# Shaping a nanobody against the toxin RelE

The nanobody covers a mostly helical surface of the addiction module toxin RelE, along with neighboring strand residues and the N-terminus. Hydrophobic side chains lie among charged ones across this surface.

Target sequence: MFVLKPTNQFDKDIKLMKKRSAKNINLIKDFLFKLEIDGVSGIDKKHRPHKLVGNYKDNWEAHIKPDLLIIWFEITEEKEIILLRVGTHSDLF

Starting nanobody: QLQLVESGGGLVQAGGSMRLSCAASRNIASYVMGWHRQAPGKQRELVAKINSGSTLYADSVKGRFTISRDNTKNTVYLQMNSLKVEDTAVYYCAADNYFEWVDYWGQGTQVTVSS

Predicted structure:
């Protein structure tokens, strides 16, 4: 089981998402619950989790839904997950 | 502010069963609810967690304990079967809101399993 640790930017992303969509907030909560259990190993392949190129070591991205992305970093030996970003493609890129 | 009150603890013989309840002061549908325990001289540890459709159990309690929730009653339950002496602890109800990163805790209920 992992400890989830948000960055300041992740908290800002969540505040923005709260203003836009209660449905997306619930989807993010469900994703985080599963992520807390086993990290990326607990994530259904339909979310297409993958490592980002040229970023921090062990940076992961997944699609919670087609235009709702989440980016995180796993510190496996510490059982920690750093939550980096969440939002639409337009928000993140 | 969310308030949590545990009940149902007490003395039980090994092999017995017990059901804990956690009453919440308001709607819990948006929270990840959980049970933790702290045995004498040990750190508090997770027992079980539940969100809208998924559950998680500590390995030490899998197959013996069941977490459930009734959102219409704002109540979370822990059904404990096949109790062992090592299950003796103070049991705490917890509510986790990831986005505020603040946990809410009950005051705890003592469970004592005698051999």
């Amino acid at each position: 089981m992992f400890v989830l640790k948000p960055t300041n930017q992740f908290d800002k992303d969540i505040k923005l998402m709260k203003k836009r969509s209660a449905k997306n907030i619930n989807l993010i909560k469900d994703f985080l619950f599963k992520l807390e259990i086993d990290g990326v190993s607990g994530i259904d392949k339909k979310h297409r989790p993958h490592k980002l190129v040229g970023n921090y070591k062990d940076n992961w991205e997944a699609h919670i839904k087609p235009d709702l992305l989440i980016i995180w970093f796993e510190i496996t030996e510490e059982k920690e997950i750093i939550l980096l970003r969440v939002g639409t493609h337009s928000d993140l890129f | 502010q969310l308030q949590l009150v545990e009940s149902g603890g007490g003395l039980v013989q090994a092999g017995g069963s017990m059901r804990l309840s956690c009453a919440a002061s308001r709607n819990i549908a948006s929270y990840v609810m959980g049970w933790h325990r702290q045995a004498p001289g040990k750190q508090r540890e997770l027992v079980a967690k539940i969100n809208s459709g998924s559950t998680l159990y500590a390995d030490s309690v899998k197959g013996r304990f069941t977490i459930s929730r009734d959102n219409t009653k704002n109540t979370v339950y822990l059904q404990m079967n096949s109790l062992k002496v090592e299950d003796t602890a103070v049991y705490y109800c917890a509510a986790d809101n990831y986005f505020e990163w603040v946990d809410y805790w009950g005051q705890g209920t003592q469970v004592t399993v005698s051999s």

All structures and binding changes here are computed, not measured, and reflect how a predictive model judges each interface. Numbering is sequential along each chain and follows no antibody scheme. Each mutant is built on and compared with the parent sequence, the best nanobody so far.

## The CDR2 face and CDR3 tip

The first mutant is p.Asn51Ala + p.Leu56Val + p.Asn97Gly. In CDR2, Asn51 rests on target Phe33, and Leu56 on target Met1, Phe33 and Ile37. In CDR3, Asn97 grazes target Lys29. Predicted affinity decreases, and no reliable bound arrangement emerges. Smaller side chains and a looser loop may be responsible.

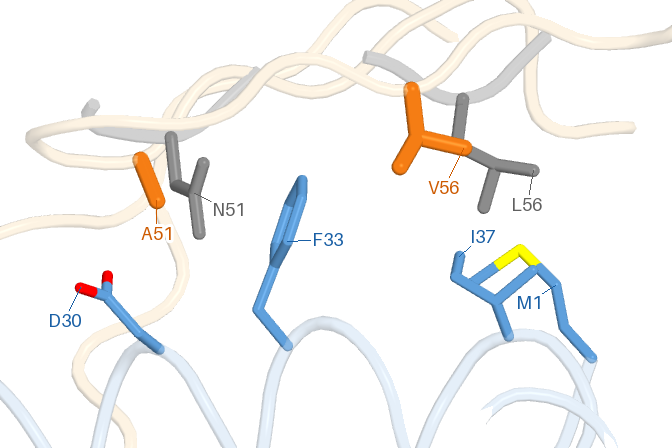
Edits p.Leu56Val + p.Asn51Ala, with old side chains gray, new ones orange, and target Met1, Asp30, Phe33 and Ile37 blue. Only one of the repeated predictions is pictured each time, with dashes for its possible hydrogen bonds; the discussion ignores those that don't recur across predictions.

Next, p.Tyr98Leu + p.Phe99Asn changes CDR3. Tyr98 lies against target Leu4, Leu32 and Phe33 and hydrogen-bonds to Glu36, while Phe99 nestles among target Ile14, Lys18, Ile25, Ile28 and Lys29. This mutant is predicted to bind more weakly. Its placement is uncertain, perhaps because the rings anchor the loop.

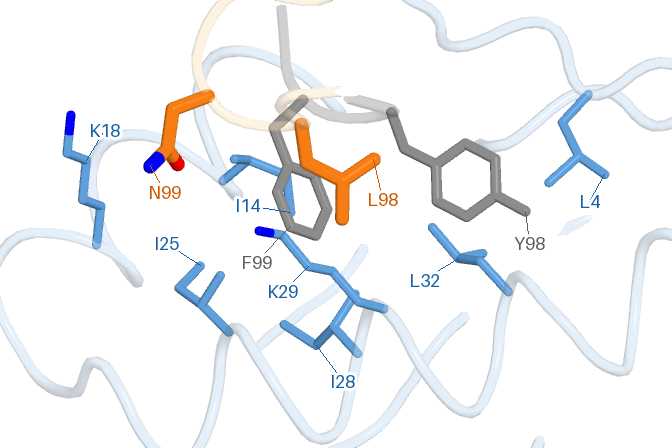
Edits p.Tyr98Leu + p.Phe99Asn near target Leu4, Ile14, Ile28 and Leu32.

In p.Ser54Lys + p.Leu56Ala, both original CDR2 residues touch target Phe33, and the leucine also reaches Met1 and Ile37. Predicted affinity is essentially unchanged, and the parent sequence stays. Lys54 sits near the like-charged target Lys34, and Ala56 retains only target Ile37, suggesting a tolerant edge.

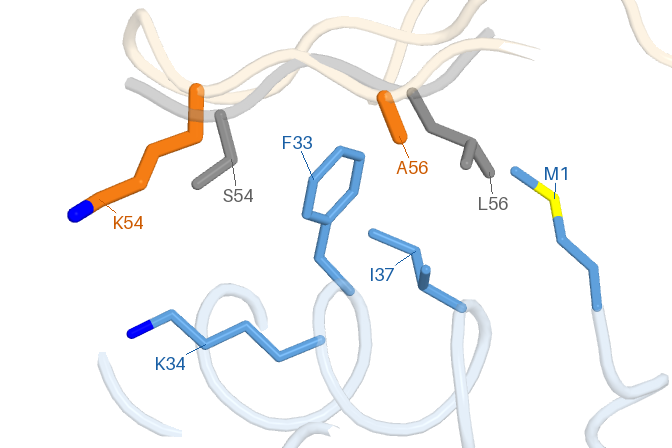
Edits p.Ser54Lys + p.Leu56Ala beside target Phe33, Lys34 and Ile37.

The mutant p.Lys49Leu + p.Asn51Leu + p.Leu56Phe replaces three CDR2 residues that contact target Phe33. Lys49 also forms a salt bridge with target Glu36. It is predicted to bind much more tightly and becomes the parent sequence. Both new leucines meet target Phe33, with Leu49 also reaching target Met1 and Leu51 target Lys29. Phe56 leans on target Ile37, and binder Tyr98 gains a hydrogen bond to the backbone of target Phe33. Together, the nonpolar replacements probably bury this patch well enough to outweigh the lost salt bridge.

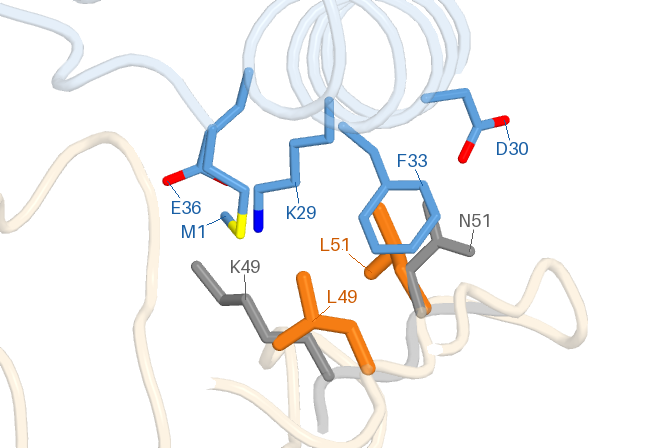
Edits p.Lys49Leu + p.Asn51Leu with target Met1, Lys29, Phe33 and Glu36.

With p.Tyr98Val + p.Phe99Ile, branched side chains replace the rings that touch target Leu32 and its hydrophobic neighbors. Predicted affinity decreases sharply, and the model cannot settle on a complex. Hydrophobicity alone seems insufficient without the rings' reach or the tyrosine's hydrogen bonds.

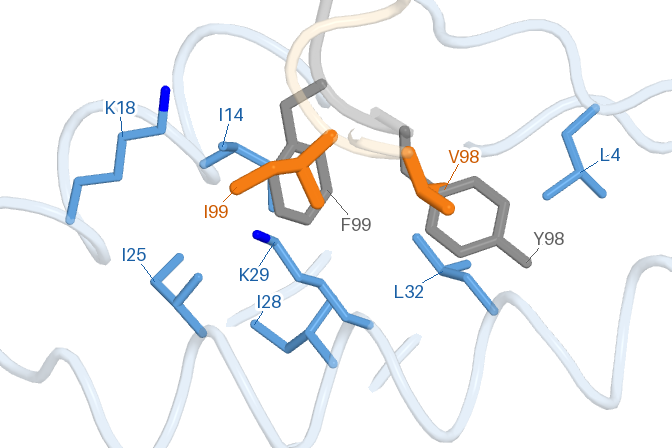
Edits p.Tyr98Val + p.Phe99Ile near target Ile14, Ile25, Ile28 and Leu32.

In p.Thr55Tyr + p.Phe99Asp, the original Thr55 of CDR2 only brushes target Phe33, whereas Phe99 sits among target Ile14, Ile25 and Ile28. The pair is predicted to impair binding. Tyr55 stays marginal, and Asp99 forms salt bridges with target Lys18 and Lys29, which apparently cannot repay the lost nonpolar packing.

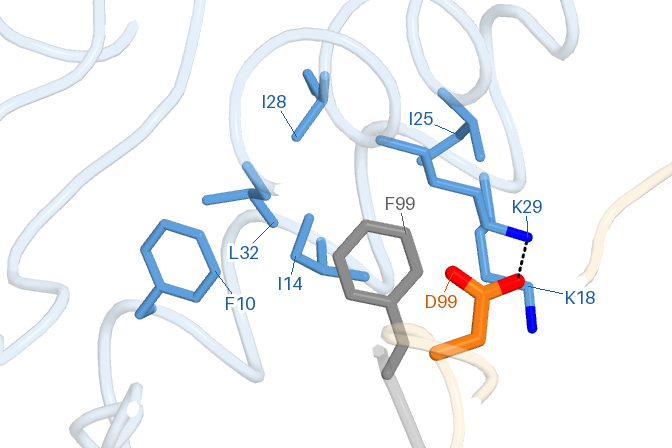
Edit p.Phe99Asp among target Ile14, Lys18, Ile25 and Lys29.

The mutant p.Ser52Arg + p.Asn97Tyr + p.Tyr98Trp enlarges Ser52 in CDR2 and Asn97, which skim target Asp30 and Lys29 respectively, and Tyr98, which bonds to target Phe33 and Glu36. It is expected to be a much weaker binder. No dependable contacts are available to explain this, though crowding is plausible.

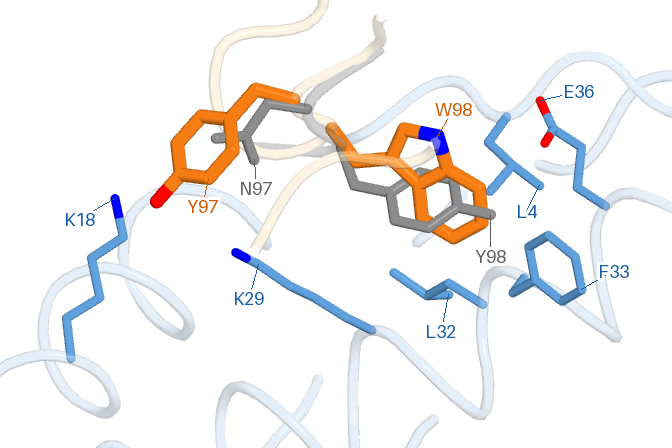
Edits p.Asn97Tyr + p.Tyr98Trp near target Lys29, Phe33 and Glu36.

## Around target Glu36 and Lys29

Next comes p.Asp96Gln + p.Asn97Ile in CDR3. Asp96 holds a negative charge close to target Glu36, and Asn97 has only glancing contact with target Lys29. Predicted affinity increases, and both edits are carried forward. Gln96 hydrogen-bonds to target Glu36, Ile97 has no lasting partner, and binder Trp101 gains contact with target Phe10. Relief of charge repulsion is a likely contributor, although neither edit is tested alone.

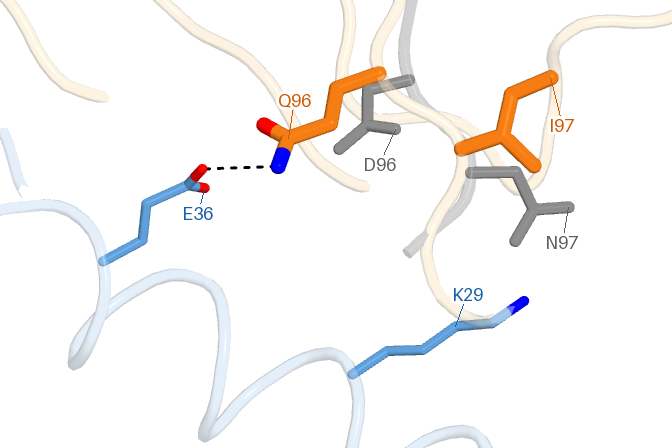
Edits p.Asp96Gln + p.Asn97Ile with target Lys29 and Glu36.

The pair p.Tyr31Asp + p.Gln96His changes a CDR1 tyrosine with no stable target contact and the glutamine bonded to target Glu36. This mutant is predicted to bind more tightly and becomes the parent sequence. Asp31 grazes target Lys29, and binder Ser30 regains a backbone hydrogen bond to that lysine. His96 makes no persistent contact, so avoiding a negative charge there may matter more than bonding. Asp31 may also benefit from the nearby positive charge.

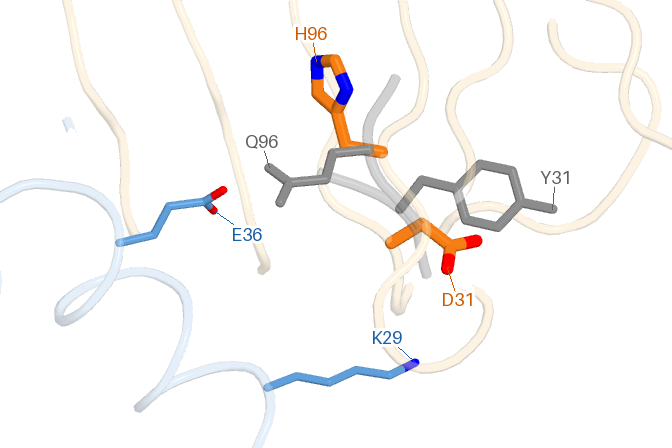
Edits p.Tyr31Asp + p.Gln96His with target Lys29 and Glu36.

## Around target Phe33

In p.Ile50Trp + p.Leu51Ile + p.Phe56Leu, all edits fall in CDR2. Ile50 skims target Phe33, Leu51 covers target Lys29 and Phe33, and Phe56 meets target Ile37. Predicted affinity decreases greatly. Trp50 finds no steady partner, Ile51 keeps only target Phe33, and Leu56 scarcely reaches target Met1, which binder framework residue Leu46 no longer covers. Binder Ser30 swaps its backbone bond to target Lys29 for another hydrogen bond, and binder Asp31 gains a salt bridge there, but poorer packing seems to dominate.

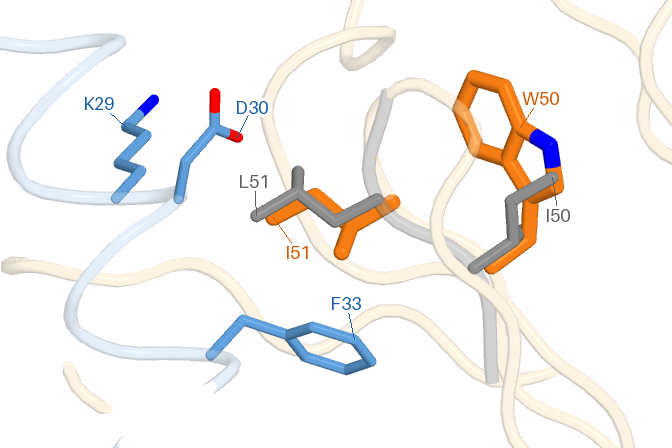
Edits p.Ile50Trp + p.Leu51Ile beside target Lys29, Asp30 and Phe33.

The mutant p.Val32Ile + p.Leu49Lys + p.Tyr98Arg alters one residue in each CDR, all touching target Phe33. It is expected to be a weaker binder. Ile32 and Lys49 keep that contact, and Lys49 and Arg98 both form salt bridges with target Glu36. Arg98, however, lacks the tyrosine's hold on target Leu32 and Phe33, a probable cost.

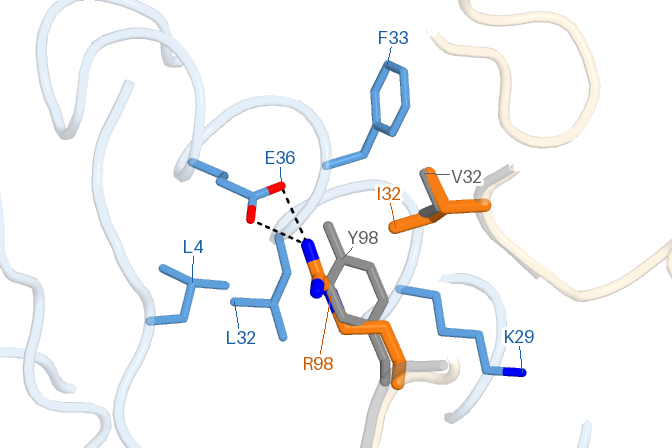
Edits p.Val32Ile + p.Tyr98Arg near target Leu32, Phe33 and Glu36.

With p.Leu51Asn + p.Phe56Leu + p.Tyr98Arg, the outgoing leucine and tyrosine both contact target Lys29 and Phe33, and the phenylalanine contacts target Ile37. These edits are predicted to impair binding severely. Asn51 loses target Lys29, Leu56 touches target Met1 and Ile37, and Arg98 again pairs with target Glu36. Thinner nonpolar cover from both loops may explain the drop.

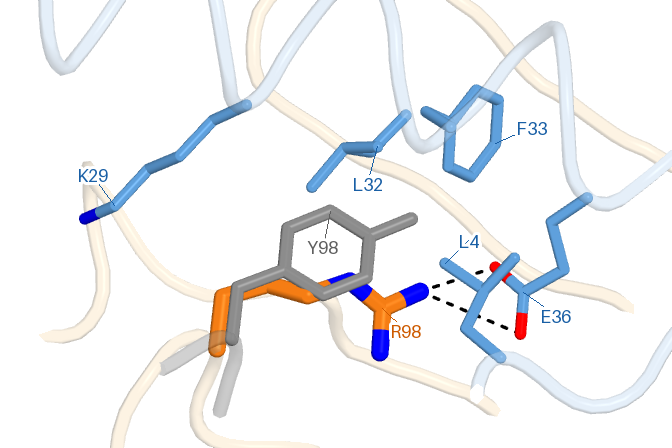
Edit p.Tyr98Arg with target Lys29, Leu32, Phe33 and Glu36.

The pair p.Leu51Asn + p.His96Asp restores two starting residues, replacing the leucine on target Lys29 and Phe33 and a histidine without a regular partner. This mutant is predicted to bind far more weakly. Asn51 still touches target Phe33 and hydrogen-bonds to Asp30, while Asp96 again lies near target Glu36. Reduced packing and renewed repulsion could both contribute.

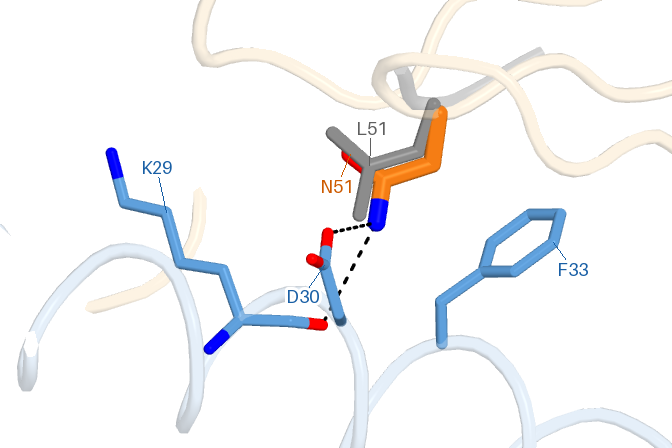
Edit p.Leu51Asn beside target Lys29, Asp30 and Phe33.

## From the target's isoleucine cluster to Glu36

In p.Leu51Glu + p.Phe99His, the original Leu51 lies against target Lys29 and Phe33, and Phe99 against target Phe10, Ile14, Ile25, Ile28, Lys29 and Leu32. A much weaker binder is expected. The complex is too uncertain to interpret, but both replacements bring polarity to largely nonpolar contacts.

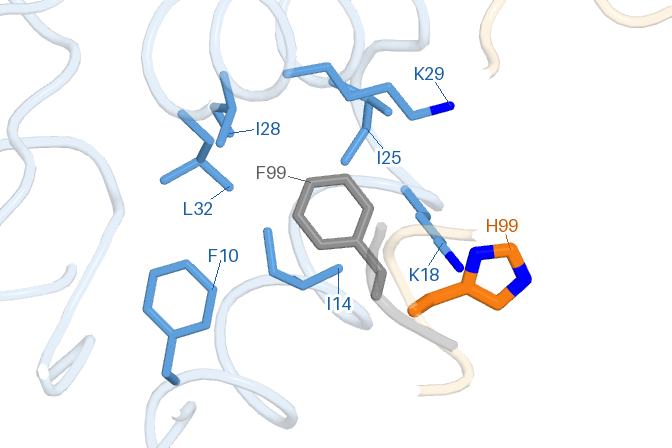
Edit p.Phe99His, overlaid on the parent sequence's pose, among target Phe10, Ile14, Ile25 and Ile28.

The mutant p.Phe56Ile + p.Phe99Gln exchanges the rings on target Ile37 and in the isoleucine cluster, respectively. Predicted affinity decreases steeply, with no trustworthy placement. Glutamine is probably a poor match for that oily cluster.

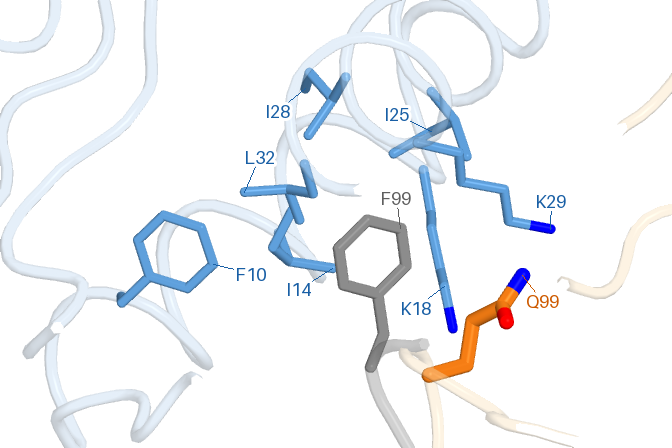
Edit p.Phe99Gln among target Phe10, Ile14, Ile25 and Ile28.

Next, p.Leu51Asn + p.Tyr98Arg revisits two residues on target Lys29 and Phe33, this time leaving binder Phe56 in place. It is predicted to bind much more weakly. Asn51 bonds to target Asp30 and Arg98 pairs with target Glu36, yet these polar links appear not to replace the lost packing, even with Phe56 present.

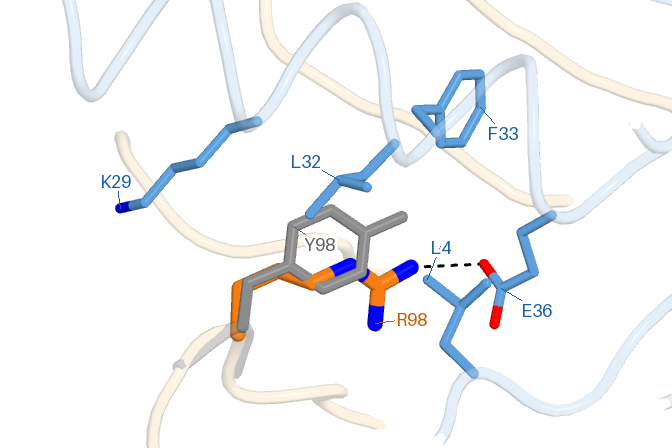
Edit p.Tyr98Arg near target Leu4, Leu32, Phe33 and Glu36.

The pair p.Leu51Trp + p.Tyr98Glu replaces the same two neighbors of target Phe33. It is predicted to impair binding greatly, and the bound position is unresolved. Tryptophan may be too bulky, and glutamate may repel target Glu36.

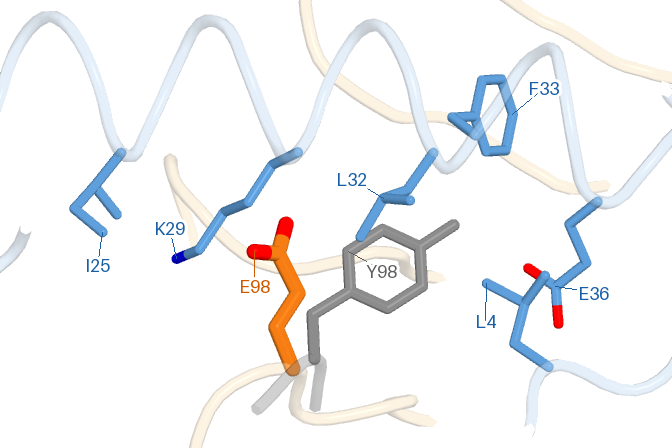
Edit p.Tyr98Glu, overlaid on the parent sequence's pose, near target Leu32, Phe33 and Glu36.

## The whole interface

The best design carries p.Tyr31Asp + p.Lys49Leu + p.Asn51Leu + p.Leu56Phe + p.Asp96His + p.Asn97Ile. It is predicted to bind much more tightly than the starting nanobody, with a confidently modelled interface.

Final nanobody: QLQLVESGGGLVQAGGSMRLSCAASRNIASDVMGWHRQAPGKQRELVALILSGSTFYADSVKGRFTISRDNTKNTVYLQMNSLKVEDTAVYYCAAHIYFEWVDYWGQGTQVTVSS

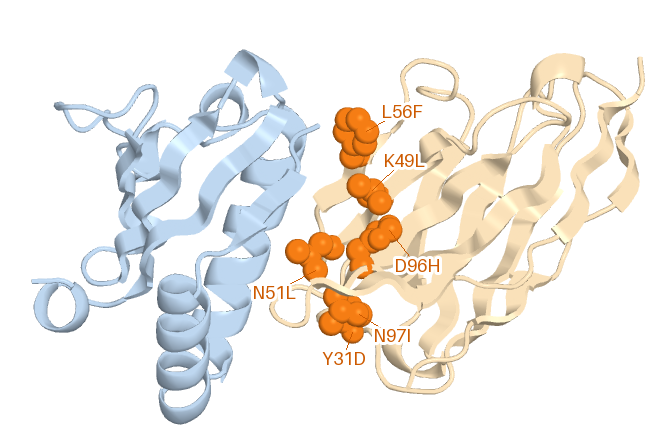
The final complex, with the target pale blue, the binder pale orange, and side chains that differ from the start as orange spheres.

The predictions favor nonpolar cover over target Met1, Phe33 and Ile37, supplied by binder Leu49, Leu51 and Phe56 alongside Val32 and Leu46. In CDR3, they favor Phe99 in the target's isoleucine cluster and Tyr98, which combines ring packing with hydrogen bonds to target Phe33 and Glu36. Binder Trp101, never edited, rests on target Leu4, Pro6 and Leu83 and hydrogen-bonds to Asp11. Binder position 96 appears to suit a neutral side chain.

The predictions disfavor an acid near target Glu36, polar replacements for binder Leu51, and trading the rings at binder positions 98 and 99 for aliphatic side chains or salt bridges. Because every mutant combines edits, these preferences for individual positions remain inferences.